Engineer: The target is a Nudix hydrolase domain-containing protein from Bacteria candidate phyla.

Target sequence: MIYRFCSLCSAELAENKEGNLGCTRCSFVNYRNPRPTATALVLHNNKLLLTKRAREPFKNWWDLPGGFLHRNETPDVGALRELKEETGLDIKIIKQFGIYTGTYPSDTEPFDIISIVYVAESPTANLGAYDDVCESRWFSKQEIPSEIAFDSNQTIIKDFLKVWN

Starting minibinder: MKIRVRNAEEILRVVRRLVEEVKRKGLKIALQITFFLEEPLSPEERRELKRRAERIASEMGVKAFVFVYKVGPNETMLALKAEAQ

Folding the sequences together gives this model.
């Protein structure tokens, strides 16, 4: 159950015809919109950056760097910020790679995500130690691990491998 | 990968077959499988499923890490990382 009660009047929510959660008492509707994220395929010397997750879900699986957007934050700005926070890198966005959907799994309340994905380059390979990442590492195309966190990232990487020279 | 199942026991049969393959072929695998269940699993049932899946692997000499999460009302996702020891 994503949300059980109306944020305006505290009455129960019920699923309506469109699959949204409408309040049983007032006009509030939770549209269950996917949460926006920015994700980066970061390259340096023809190697791809992956970050090992420190926390559930997918603890110890490899992730693409990125994260949820802040209020009033465009995805390109979010990608730059997340890369700096997670790895210390100052990246240059080359292009938008695509937009992907996925589900963020949970013990209690999973939710949908939408990921705006960029191809980016880092002028340096030096990786810092940062809070929400156990480890960051550069992988050649042949070294890409199978334990990629999240369905969306698996799809992103499969698509990227098709065009990665 | 998505599979329709009736209950957690059918999920465990899938896990057993995967672990048997890992053992027999000396494999190292990582998979995510979404299971569709008409009767959703409770959090307690998901924790028990994780424990039972890891026990199956351990009893067969396969090193495994399992997690089990909800991904929708009738959807349970099992992620398995397994390697023959």
């Amino acid at each position: 159950m994503i949300y059980r009660f109306c944020s305006l009047c505290s009455a129960e929510l019920a699923e309506n015809k469109e699959g949204n959660l409408g309040c049983t008492r007032c006009s509030f509707v939770n549209y269950r919109n996917p949460r926006p994220t920015a994700t980066a395929l970061v390259l340096h010397n023809n190697k791809l950056l992956l970050t090992k997750r420190a926390r559930e879900p997918f603890k110890n699986w490899w992730d693409l760097p990125g994260g949820f957007l802040h209020r009033n934050e465009t995805p390109d700005v979010g990608a730059l910020r997340e890369l700096k926070e997670e790895t210390g890198l100052d990246i240059k966005i080359i292009k938008q790679f695509g937009i992907y959907t996925g589900t963020y799994p949970s013990d209690t309340e999973p939710f949908d995500i939408i990921s705006i994905v960029y191809v980016a380059e880092s002028p340096t390979a030096n990786l810092g130690a940062y809070d929400d990442v156990c480890e960051s590492r550069w992988f050649s195309k042949q070294e890409i691990p199978s334990e990629i966190a999240f369905d969306s990232n698996q799809t992103i990487i499969k698509d990227f491998l098709k065009v990665w020279n | 990968m998505k599979i329709r199942v009736r209950n957690a026991e059918e999920i465990l049969r899938v896990v057993r077959r995967l672990v048997e393959e890992v053992k027999r072929k000396g494999l190292k695998i990582a998979l995510q499988i979404t299971f569709f269940l008409e009767e959703p699993l409770s959090p307690e049932e998901r924790r028990e499923l994780k424990r039972r899946a890891e026990r199956i692997a351990s009893e067969m000499g396969v090193k495994a890490f399992v997690f089990v999460y909800k991904v929708g009302p009738n959807e349970t996702m099992l992620a398995l990382k397994a390697e023959a020891q």

Analyst: All structures and binding effects here are computed, and none is measured.

Engineer: What does Q32H+L80E do?

Analyst: It is predicted to weaken binding. The binder sits differently, and its strand residue 32 trades target Trp61 for Phe150 and Asp151, keeping Phe58 and a hydrogen bond to the Ile148 backbone. Binder Glu80 loses leucine's faint touch on Trp61. Either swap could be responsible.

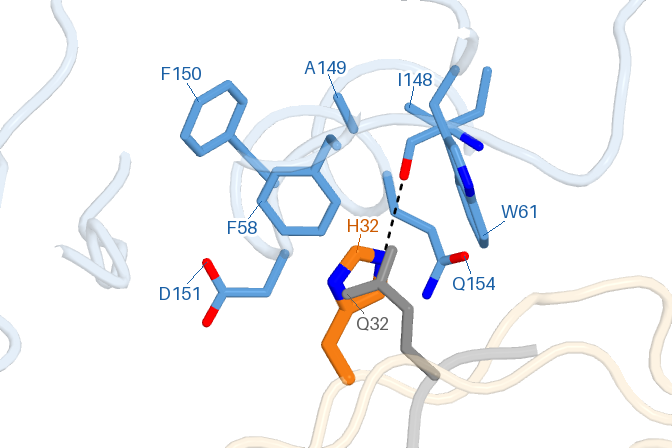
Q32H near target Phe58, Trp61, Phe150 and Asp151, with the old side chain gray, the new orange and target residues blue. Only one of the repeated predictions is pictured each time, with dashes for its possible hydrogen bonds; a bond that most other predictions lack is treated as absent in the text.

Engineer: And A30Q+K70H, on the starting design?

Analyst: Predicted binding weakens, and the binder's placement becomes uncertain. Its Ala30 lay against target Trp61, Ser146 and Glu147, where glutamine may be too long. Its Lys70 bonded to target Ser106 through the backbone, which histidine could also do.

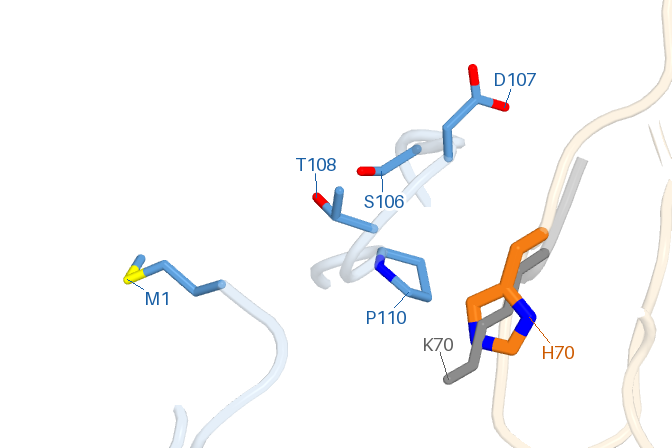
K70H beside target Ser106, Asp107 and Pro110.

Engineer: What about L31I+L80R?

Analyst: This is predicted to weaken binding greatly, with no reliable arrangement. Both binder leucines sit in strands and only graze target Trp61, so they may matter more for supporting the fold.

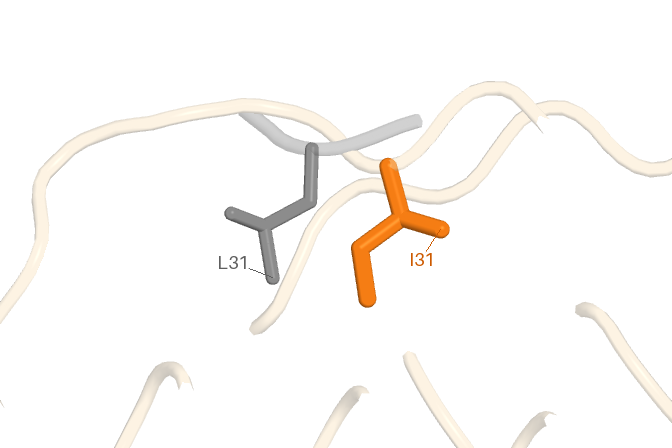
L31I, with no target residue near enough to draw.

Engineer: How does F65S+F67N fare?

Analyst: It is predicted to strengthen binding and becomes the template. On the binder's third strand, Phe67 rested against target Trp61, whereas Asn67 hydrogen-bonds to Glu56. Position 65 has no lasting contact either way. Shedding two rings may let the binder resettle: its Gln32 now bonds to the target's Trp62 and Glu147 backbones, and its Met1 to Glu147, though its Ala30 loses contact.

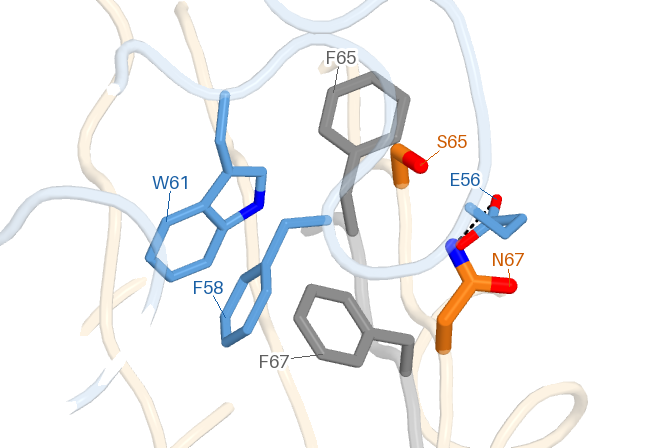
F65S+F67N with target Glu56, Phe58 and Trp61.

Engineer: What happens with Q32S+E54K on that template?

Analyst: Expected binding weakens sharply, and no dependable complex emerges. Serine may be too short to keep binder Gln32's backbone bonds to the target. E54K also reverses a charge on the binder's second helix, away from the interface, so the cause is unresolved.

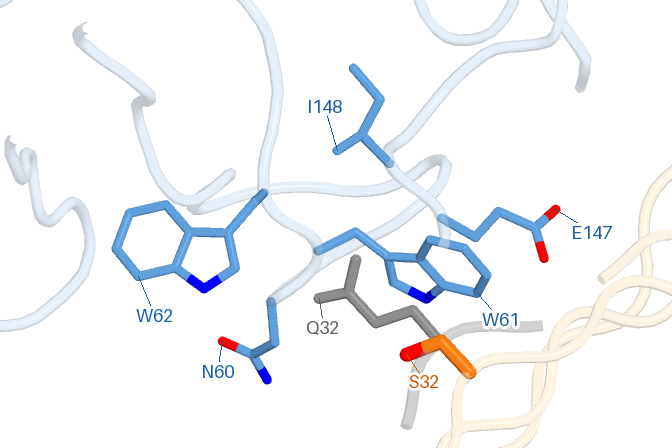
Q32S near target Trp61, Trp62 and Glu147.

Engineer: And Q32S+A79F?

Analyst: That too is predicted to weaken binding greatly, leaving the placement unsettled. Besides shortening residue 32, it puts a large ring where binder Ala79, on the fourth strand, fits against target Phe58 and Trp61. Crowding is plausible.

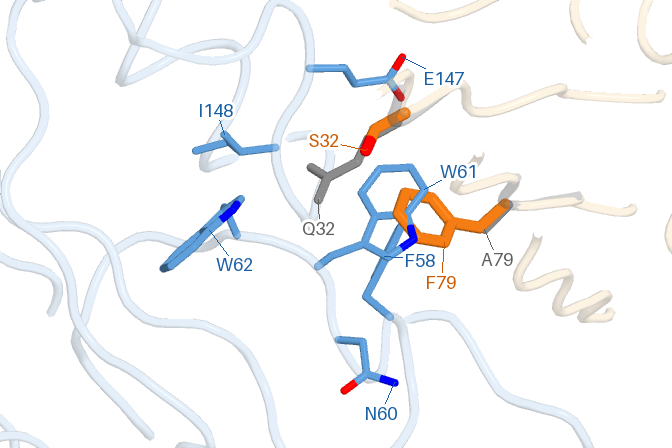
Q32S+A79F laid onto the earlier pose, near target Phe58, Trp61 and Glu147.

Engineer: What comes of V71I+K81A?

Analyst: The variant is predicted to weaken binding. Binder Ile71 meets target Thr103 and Pro105, as valine did. Binder Ala81 nestles against target Trp61, Ser146 and Glu147, removing lysine's like-charge approach to Lys52 but also its bond to the Asn60 backbone. The binder moves, and its Gln32 leaves target Trp61 and Trp62 for Asp151 and Gln154, perhaps a poor exchange for glutamine.

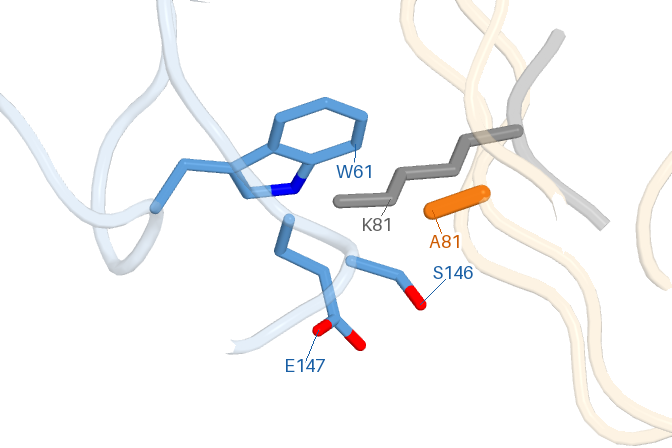
K81A by target Trp61, Ser146 and Glu147, with the old binder laid onto the new pose.

Engineer: How about A79P+L80E?

Analyst: A large weakening is predicted, without a trustworthy placement. Proline lacks the backbone NH used in strand pairing, so it may distort the binder where Ala79 meets target Phe58 and Trp61. Glutamate replacing the neighboring leucine could also unsettle the fold.

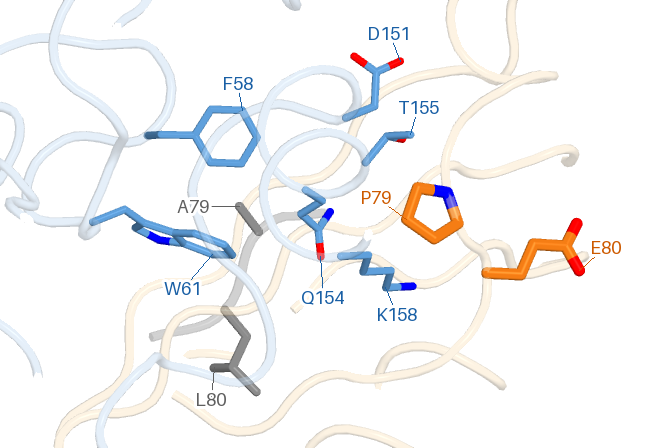
A79P+L80E laid onto the earlier pose, near target Phe58, Trp61 and Gln154.

Engineer: What does I33V+M77Q change?

Analyst: Predicted binding stays about level, and the template stands. Binder Gln77 only brushes target Phe58 and Pro105, which methionine lay against, and Val33 loses isoleucine's marginal contacts. The binder slides, losing the target backbone bonds of its Gln32 while its Ala30 regains target Trp61, Ser146 and Glu147. These changes may cancel.

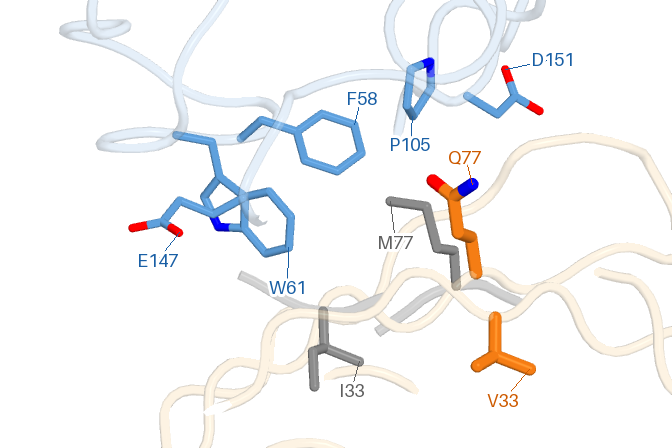
I33V+M77Q with target Phe58, Trp61, Pro105 and Asp151.

Engineer: And Q32S+K81A?

Analyst: This pair is predicted to strengthen binding greatly and becomes the template. Binder Ser32 lies against target Asp151 and hydrogen-bonds to Gln154 through both side chain and backbone. Binder Ala81 tucks against target Trp61, Ser146 and Glu147, ending the likely repulsion from Lys52. In the shifted complex, binder Lys28 bonds to the target's Ile144 backbone.

Each swap lost with other partners, so they may cooperate: alanine could permit a position that serine suits better than glutamine. Neither appears alone.

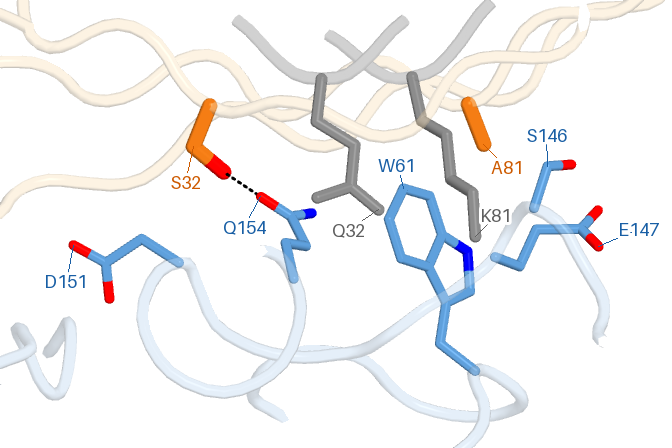
Q32S+K81A by target Trp61, Glu147, Asp151 and Gln154, with the old binder laid onto the new pose.

Engineer: From there, what does P43N+V66A do?

Analyst: It is predicted to weaken binding markedly. Binder Asn43, in the second helix, meets target Asp107 more fully than proline did. Ala66 loses valine's light touch on target Trp61, and binder Ser65 switches its hydrogen bond from Glu147 to Trp61. These modest changes hardly explain the drop, though the fold might suffer.

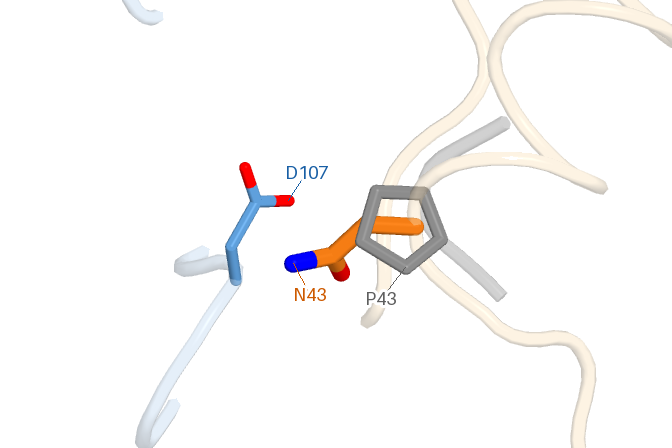
P43N beside target Asp107.

Engineer: What about P73F+L80Y?

Analyst: Modelled binding weakens steeply, and the complex is uncertain. Binder Pro73 sits in a loop without lasting target contact, and Leu80 just skims target Trp61. Aromatic replacements may disturb the turn or the binder's own packing.

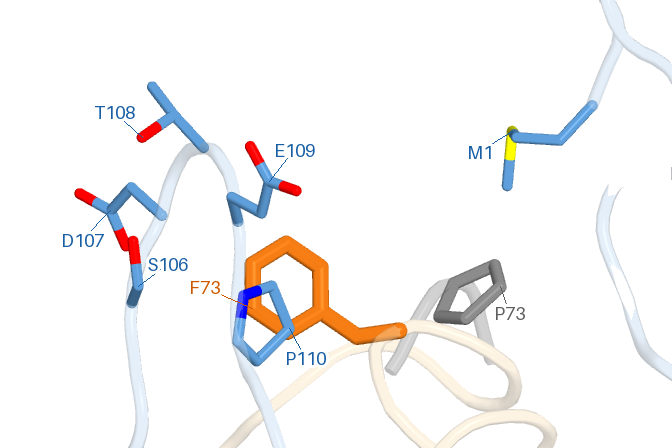
P73F laid onto the earlier pose, near target Ser106, Asp107 and Pro110.

Engineer: How does N67Y+A79L come out?

Analyst: It is predicted to weaken binding greatly. Both binder residues keep target Phe58 and Trp61 and reach further: Tyr67 hydrogen-bonds to Glu56 and the Phe58 backbone, while Leu79 meets Phe150, Asp151 and Gln154. But binder Ser32 loses its hold on Asp151 and Gln154, suggesting that the added bulk displaces a more valuable interaction.

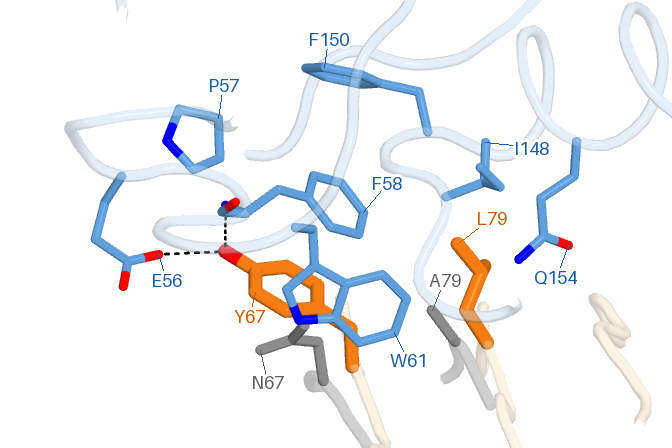
N67Y+A79L among target Glu56, Phe58, Trp61, Phe150 and Gln154.

Engineer: And P43Y+K70E?

Analyst: The prediction is much weaker binding. Binder Tyr43 leans on target Asp107. Binder Glu70 keeps the backbone bond to target Ser106 but leaves Asp107 for Pro110, possibly because the two acids repel. Binder Lys28 also loses target Ile144 and Pro145.

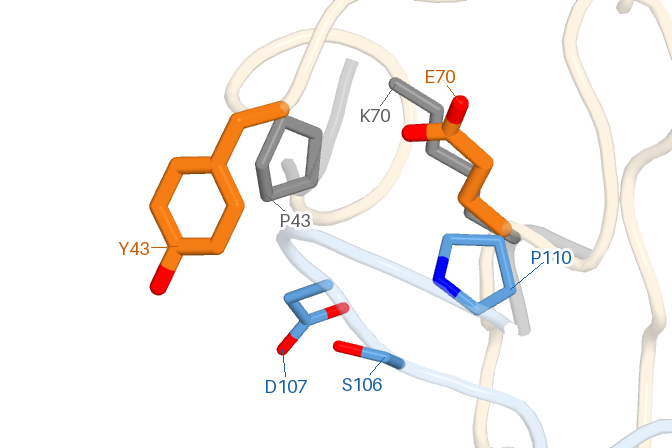
P43Y+K70E with target Ser106, Asp107 and Pro110.

Engineer: What follows from L31Y+Y69R?

Analyst: Binding is expected to weaken substantially, with no credible placement. Binder Tyr69 hydrogen-bonded to target Glu56 and the Phe58 backbone while covering Pro57, Phe58 and Pro105. Arginine could pair with the acid but probably fits that nonpolar patch poorly. Tyrosine may also crowd the fold at binder position 31, which only grazed target Gln154.

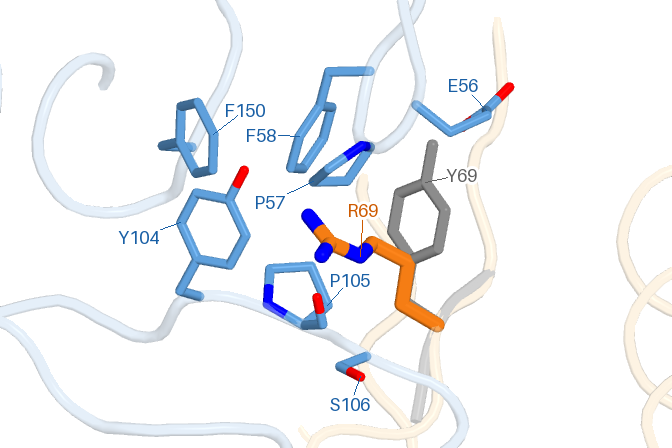
Y69R laid onto the earlier pose, near target Glu56, Pro57, Phe58 and Pro105.

Engineer: And K70R+V71P?

Analyst: That is predicted to weaken binding severely, and the arrangement is again doubtful. Arginine preserves binder Lys70's charge near target Asp107. Proline, however, replaces binder Val71 against target Thr103 and Pro105, and may bend the strand beside its backbone bond to Ser106.

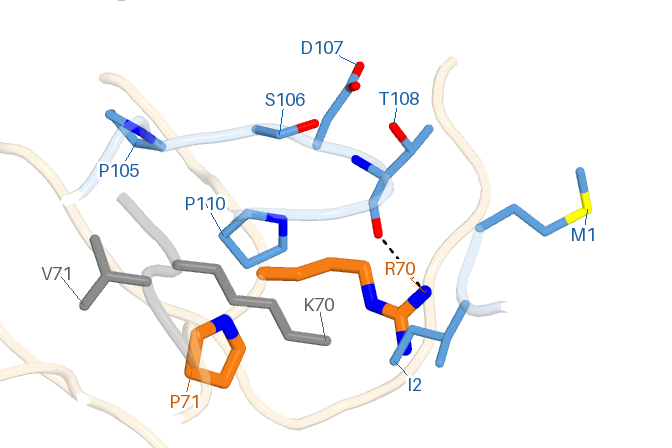
K70R+V71P near target Pro105, Ser106 and Asp107.

Engineer: Which design is best overall?

Analyst: The template carrying Q32S+F65S+F67N+K81A, which has a confidently modelled interface and is predicted to bind far more strongly than the start.

Its sequence: MKIRVRNAEEILRVVRRLVEEVKRKGLKIALSITFFLEEPLSPEERRELKRRAERIASEMGVKASVNVYKVGPNETMLALAAEAQ

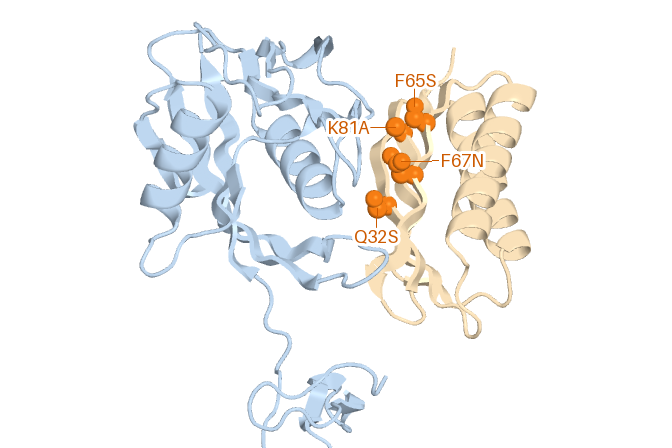
The final complex, with the target pale blue, the binder pale orange and side chains that differ from the start as orange spheres.

Engineer: What does this target want from a binder?

Analyst: The predictions favor compact side chains around target Phe58 and Trp61: Asn67, Ala79 and Ala81 on the binder, with Ala30 nearby against target Ser146. Short hydrogen-bonding residues complete that face, with binder Ser32 engaging target Gln154 and Ser65 engaging Glu147.

They also favor keeping the binder's aromatic Tyr69 across target Glu56, Pro57, Phe58 and Pro105, and its nonpolar Val71 against Thr103 and Pro105. Binder Lys70 supplies a backbone bond to target Ser106, Arg46 a salt bridge to Asp107, and Lys28 a bond to the Ile144 backbone. Binder Met77 contacts target Phe58 and Asp151, though a variant with glutamine there held level on an earlier template.

Things to avoid are bulk at binder positions 67 and 79, prolines in the contacting strands, an acid at 70, and replacing Leu31, Pro43 or Leu80. Since every variant pairs swaps, these single-position preferences remain inferences.